Side-chain substitutions in a nanobody designed against a Gluconobacter protein

The target is a carph-isopro domain-containing protein from Gluconobacter, and the sequence used may represent one domain of it. The site combines a largely acidic helical surface near the N-terminus with neighbouring loops and a stretch near the C-terminus.

The target sequence is: MANNAEEIVEILGGPSKAARLVGVKPPSIMGWRYRGRIPTKRIPQIIEAAKRLDPPVHLEPNDFFQLEDVR

The starting nanobody (VHH) is: QVQLVESGGGLVQAGGSLRLSCAASGRTFSTYGMAWFRQAPGKEREFVAAVSWNGRTRYADSVKGRFTISRDNAKNTVFLQMNSLKPEDTAVYYCAAGEFRGAVSFERFYDYWGQGTQVTVSS

In silico complex, binder last:
Amino acid sequence: MANNAEEIVEILGGPSKAARLVGVKPPSIMGWRYRGRIPTKRIPQIIEAAKRLDPPVHLEPNDFFQLEDVR
Amino acid sequence: QVQLVESGGGLVQAGGSLRLSCAASGRTFSTYGMAWFRQAPGKEREFVAAVSWNGRTRYADSVKGRFTISRDNAKNTVFLQMNSLKPEDTAVYYCAAGEFRGAVSFERFYDYWGQGTQVTVSS
Repeated sequence: MANNAEEIVEILGGPSKAARLVGVKPPSIMGWRYRGRIPTKRIPQIIEAAKRLDPPVHLEPNDFFQLEDVR
Repeated sequence: QVQLVESGGGLVQAGGSLRLSCAASGRTFSTYGMAWFRQAPGKEREFVAAVSWNGRTRYADSVKGRFTISRDNAKNTVFLQMNSLKPEDTAVYYCAAGEFRGAVSFERFYDYWGQGTQVTVSS
């Protein structure tokens, strides 16, 4: 079962694209994927970054809250 | 803006194979993430397989090793090759497209959906 972090990273275009888009180094993206969660303080940054995609992707804070985040 | 039409469903004996096709019309197919979902009677629709714009794939655990998703961007078509079919694979299969490049498994991100094609696997 895919976790929320994996889905968000895929929506952003994959690990390398997501790292560049968000302004973090690739190990940060890998850490999010392995833990299955994205740090809450990053959510506003990621929402804004997704709008810069082509085509733009519209994310909401609730898109980051899923079953995988309540372990 | 984008229309998706599934075909290739039907009745097949357990252990058999089917190949589903999804023809896309409209703009920018080559930049969309594509997926197949399925819904059996009385159950929630579930993820089957996804393919990114450049060919990366993801599969539900229940079909991994038996199903293969692929895309032909020149023909605006996505395929689902289904082998070793089981009665529990019986469902209506839907093609979906989203305005993102990744191989996404959460259906809420897909904006465009086909009407579905019935797959029935008899014992």

Residues are numbered sequentially along each chain, without an antibody numbering scheme. All structures and outcomes described here are computed, and none has been measured. Each variant carries one substitution in the binder and is compared with the incumbent, the best design up to that point. The starting design is the first incumbent and meets the target through its CDR2 and CDR3 loops.

R108G, in CDR3, is predicted to diminish binding. The arginine forms a salt bridge with the target's D63, which glycine cannot supply. The variant has no reliable pose, so the missing charge pair is a likely cause, though added loop flexibility may also contribute.

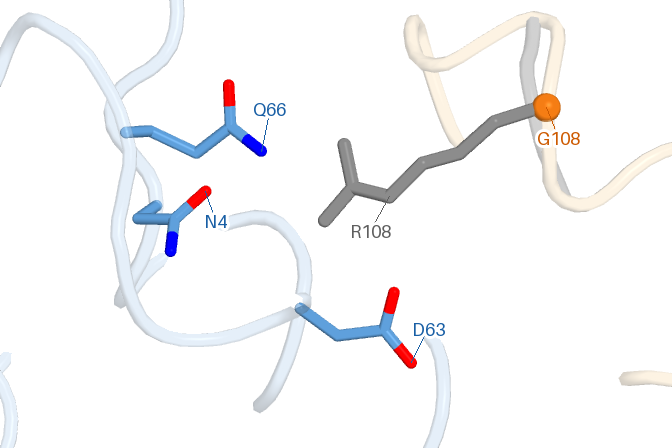
R108G, laid onto the earlier design's pose near target N4, D63 and Q66, with the old side chain gray, the new one orange and target residues blue. Throughout, dashed lines are the polar contacts of just the one model drawn; the text counts only contacts that most of the models share.

S105R, also in CDR3, is inferior by the score. Serine hydrogen-bonds to the target's E7 through both its backbone and its hydroxyl, whereas the arginine variant cannot be placed with confidence. A positive charge might seem suited to a glutamate, but this position probably needs a short hydrogen-bond donor.

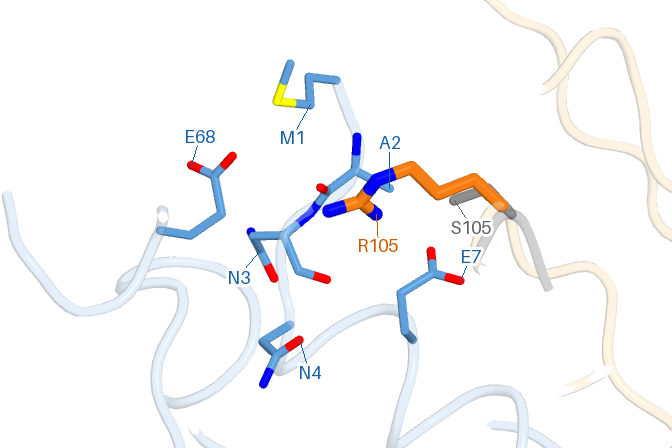
S105R, laid onto the earlier design's pose, with target residues including A2, N4 and E7.

At the next CDR3 position, F106V leaves the score about level, and the incumbent stays. Valine rests against target E7 as phenylalanine does. Elsewhere, binder R58 gains packing on target E6 and binder G102 a backbone hydrogen bond with target E10, while binder R101 approaches the like charge of target K17. These changes may offset one another.

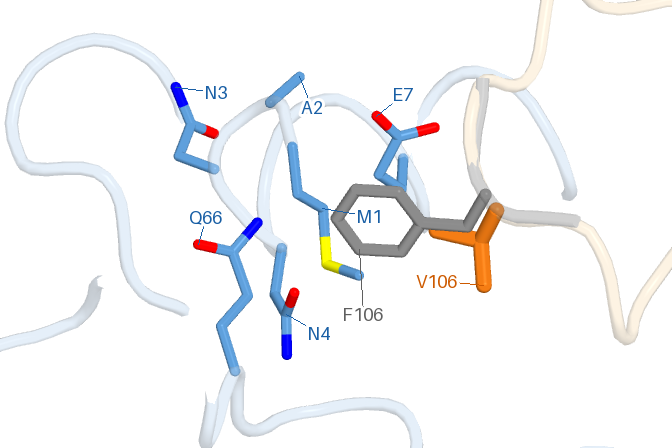
F106V with target residues including N4, E7 and Q66.

The CDR3 substitution G102K is predicted to diminish binding. Glycine only grazes target E10, and the lysine variant yields no dependable pose. The loop may need glycine's small size or backbone freedom here.

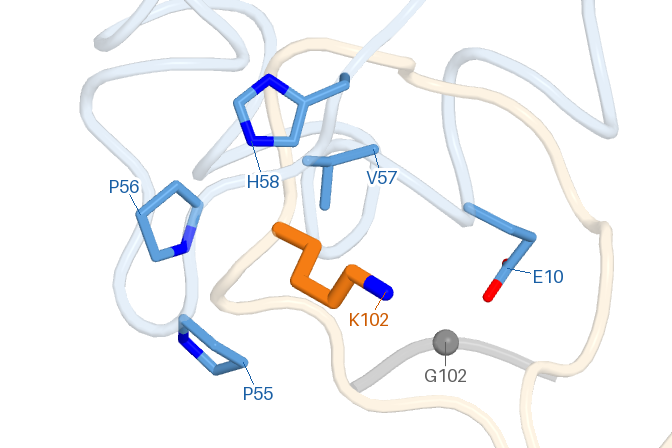
G102K, laid onto the earlier design's pose, with target E10 and P55 to H58.

F106A makes no appreciable difference to predicted binding and is not retained. Alanine still packs against target E7, and new hydrogen bonds join binder R101 to the backbone of target D54 and binder R108 to target N4. Together with the valine result, this suggests that the aromatic ring contributes little.

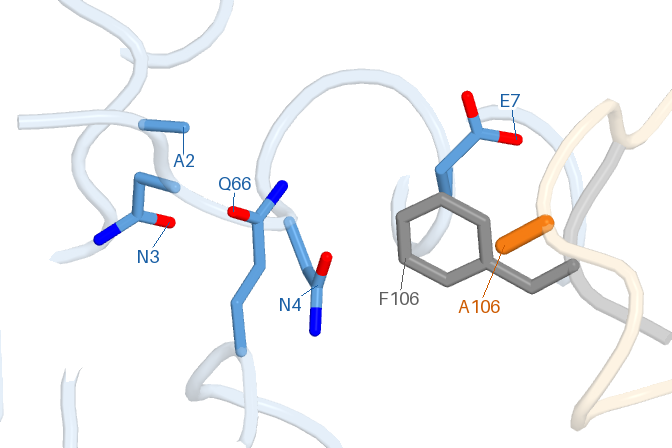
F106A with target residues including N4, E7 and Q66.

By the score, S105P is inferior. Proline has neither the hydroxyl nor the backbone NH with which serine can engage target E7, and it restricts the loop. No trustworthy pose emerges, but both replacements are consistent with a need for serine's compact hydrogen bonding.

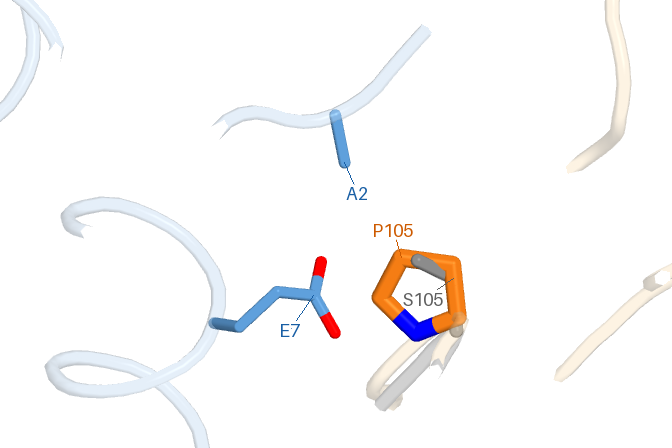
S105P, laid onto the earlier design's pose, with target A2 and E7.

For F109R, in CDR3, the prediction is diminished binding. Phenylalanine lies against the target's I11, L59 and D63, whereas the variant's placement is uncertain. Although arginine could in principle pair with the aspartate, it is presumably a poor cover for the nonpolar isoleucine and leucine.

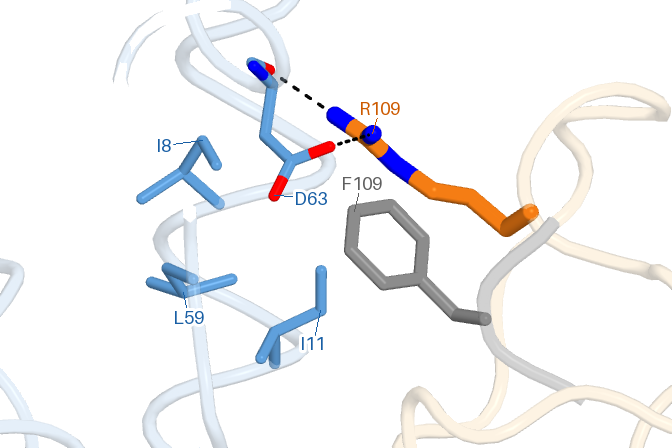
F109R with target I8, I11, L59 and D63.

F100Q, in CDR3, is predicted to boost binding and becomes the incumbent. Both side chains make only glancing contact with target I11 and V57, but the adjacent binder R101 gains a hydrogen bond to the backbone of target D54. The benefit may be indirect, although that bond also appears with F106A without improving the score.

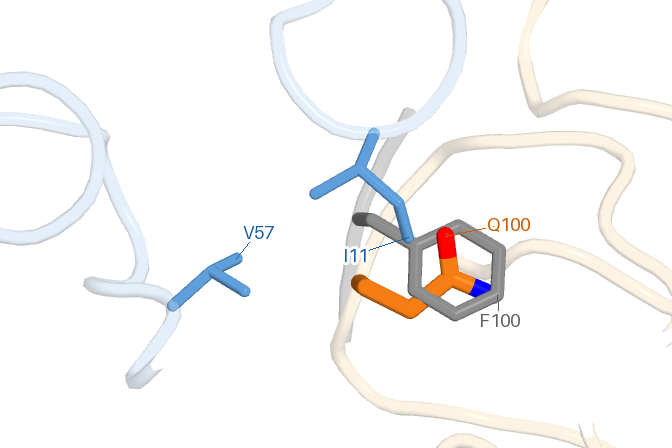
F100Q with target I11 and V57.

On this background, R101G is inferior by the score. It removes the CDR3 arginine that bonds to the backbone of target D54, and the model no longer settles on a convincing pose. The long donor side chain plausibly tethers this edge of the interface, and a glycine next to binder G102 may also loosen the loop.

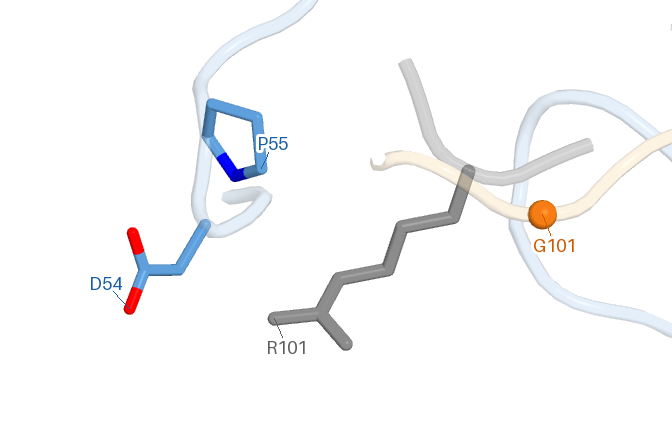
R101G with target D54 and P55.

G102N is predicted to diminish binding. In place of glycine's faint contact with target E10, there is no arrangement certain enough to interpret. Since both a long charged residue and a shorter neutral one fare worse, the preference appears to be for glycine itself.

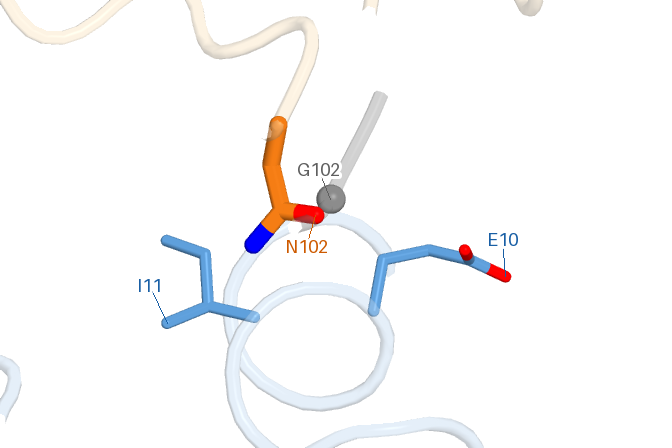
G102N with target E10 and I11.

F106R is superior by the score and joins F100Q in the incumbent. Phenylalanine here packs against target E7 and Q66, while arginine forms a salt bridge with E7 and hydrogen bonds to the target's N4 and D63 backbone. Smaller nonpolar residues made no difference earlier, so the gain probably comes from adding charge and donors to a polar, acidic patch.

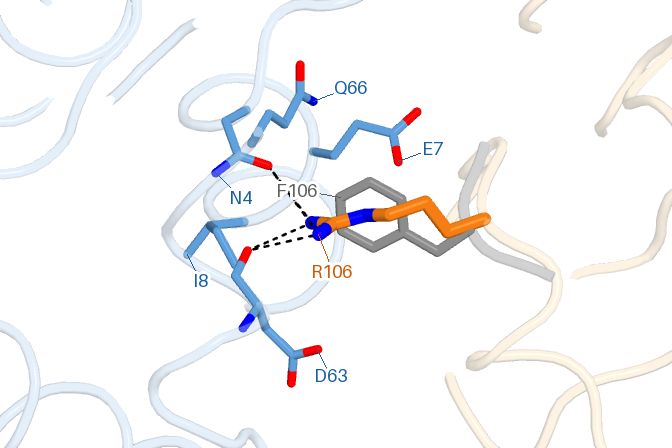
F106R with target N4, E7, I8, D63 and Q66.

V104N, in CDR3, is predicted to diminish binding sharply. Valine nestles against E7, E10 and I11 on the target helix, and asparagine keeps only the I11 contact. A branched nonpolar group seems to fit the isoleucine and the glutamates' carbon chains better than an amide of similar size.

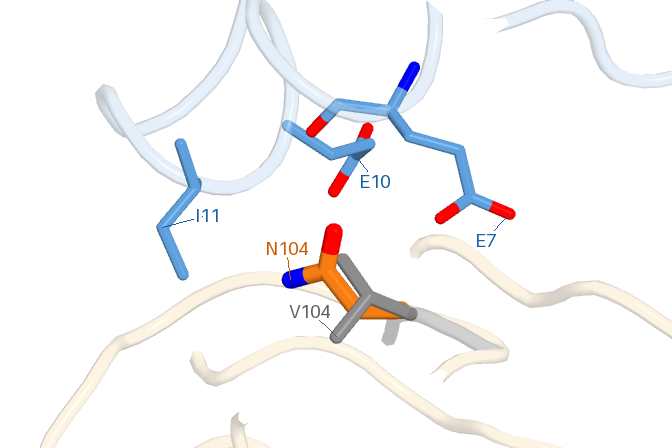
V104N with target E7, E10 and I11.

In CDR2, S52G is far inferior by the score. Serine only brushes target E10, and glycine makes no lasting contact, but the effects spread. Binder A103 loses its backbone hydrogen bond to E10, binder V104 loses its packing on target E7 and E10, and binder R56 comes near the like charge of target R33. The serine may therefore help position both loops.

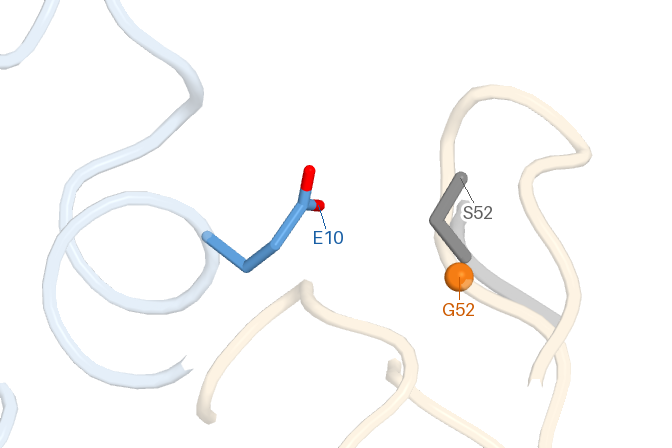
S52G with target E10.

The CDR1 substitution Y32R leaves predicted binding essentially unchanged and is not carried forward. Tyrosine leans on target P55, while arginine finds no consistent partner, suggesting that this peripheral contact is dispensable.

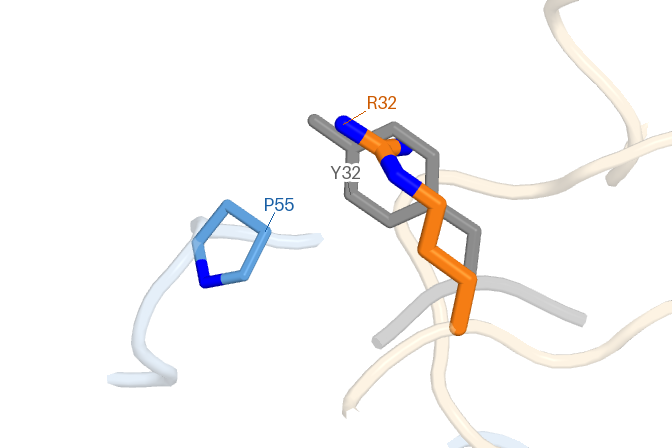
Y32R with target P55.

W53S, in CDR2, is predicted to boost binding and enters the incumbent alongside F100Q and F106R. Neither tryptophan nor serine holds a stable contact with the target, though binder R106 gains a backbone hydrogen bond to target E7. Removing the bulky ring may let the loops settle differently, but direct contacts do not explain the result.

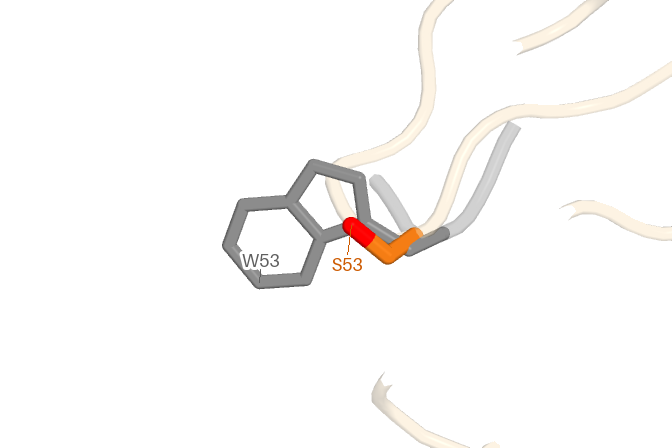
W53S, with no target residue close enough to be drawn.

With E99Y, in CDR3, the design is inferior by the score. Glutamate only skims target P55, P56 and V57, whereas tyrosine packs on P55 and the pose shifts. Binder R101 now packs on target I11, binder R106 packs on target E7, and binder G102 bonds to the backbone of target E10. However, binder Q100 loses the packing it has by now on I11, R101 its bond to target D54, and binder V104 its packing on E7. The ring seems to disturb more than it adds.

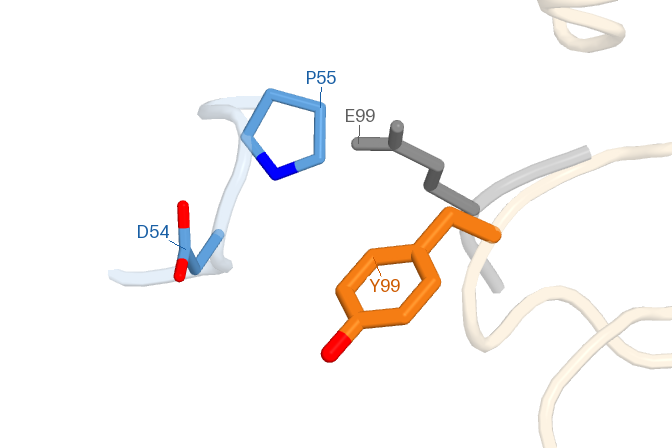
E99Y with target D54 and P55, the old binder laid onto the new pose.

R56Y, in CDR2, is predicted to diminish binding substantially. Arginine's salt bridge with target E10 gives way to simple packing. Also lost are the packing of binder Q100 on target I11, that of binder V104 on E10, and the backbone bond from binder R106 to target E7. The charge pair probably helps hold CDR3 against the helix.

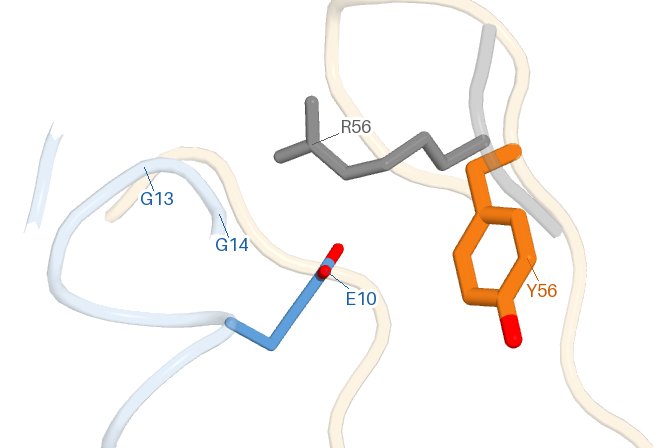
R56Y with target E10, G13 and G14.

The best design overall is W53S+F100Q+F106R. It is far superior to the start by the score, although its predicted interface is only moderately confident.

Its sequence is: QVQLVESGGGLVQAGGSLRLSCAASGRTFSTYGMAWFRQAPGKEREFVAAVSSNGRTRYADSVKGRFTISRDNAKNTVFLQMNSLKPEDTAVYYCAAGEQRGAVSRERFYDYWGQGTQVTVSS

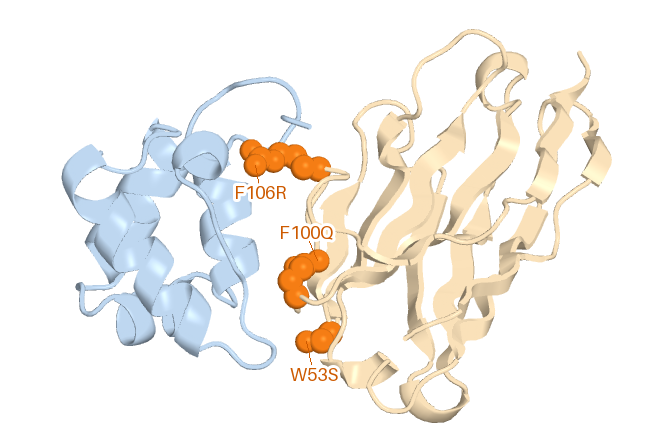
The final complex, with the target pale blue, the binder pale orange and the side chains that differ from the start as orange spheres.

Against this target, the predictions favor a binder that surrounds a small nonpolar core with arginines. Binder R56 pairs with target E10, R106 engages target N4, E7 and the D63 backbone, R108 pairs with target E60 and D63, and R101 reaches the backbone of target D54. Binder R58 pairs with target E6 and E7, though no variant tests it. The core needs nonpolar side chains, with binder V104 against target E7, E10 and I11, and binder F109 against target I11, L59 and D63.

The predictions also favor small residues that appear to shape the loops, namely binder S52, G102 and S105, and they prefer serine at 53 and glutamine at 100 to the original aromatics. They argue against replacing the arginines at binder positions 56, 101 and 108, making 104 or 109 polar, removing the serine side chain at 52, or adding bulk at 99, 102 or 105. Positive charge alone is not enough on this acidic site, and appears to help only where the side chain has room and a suitable partner.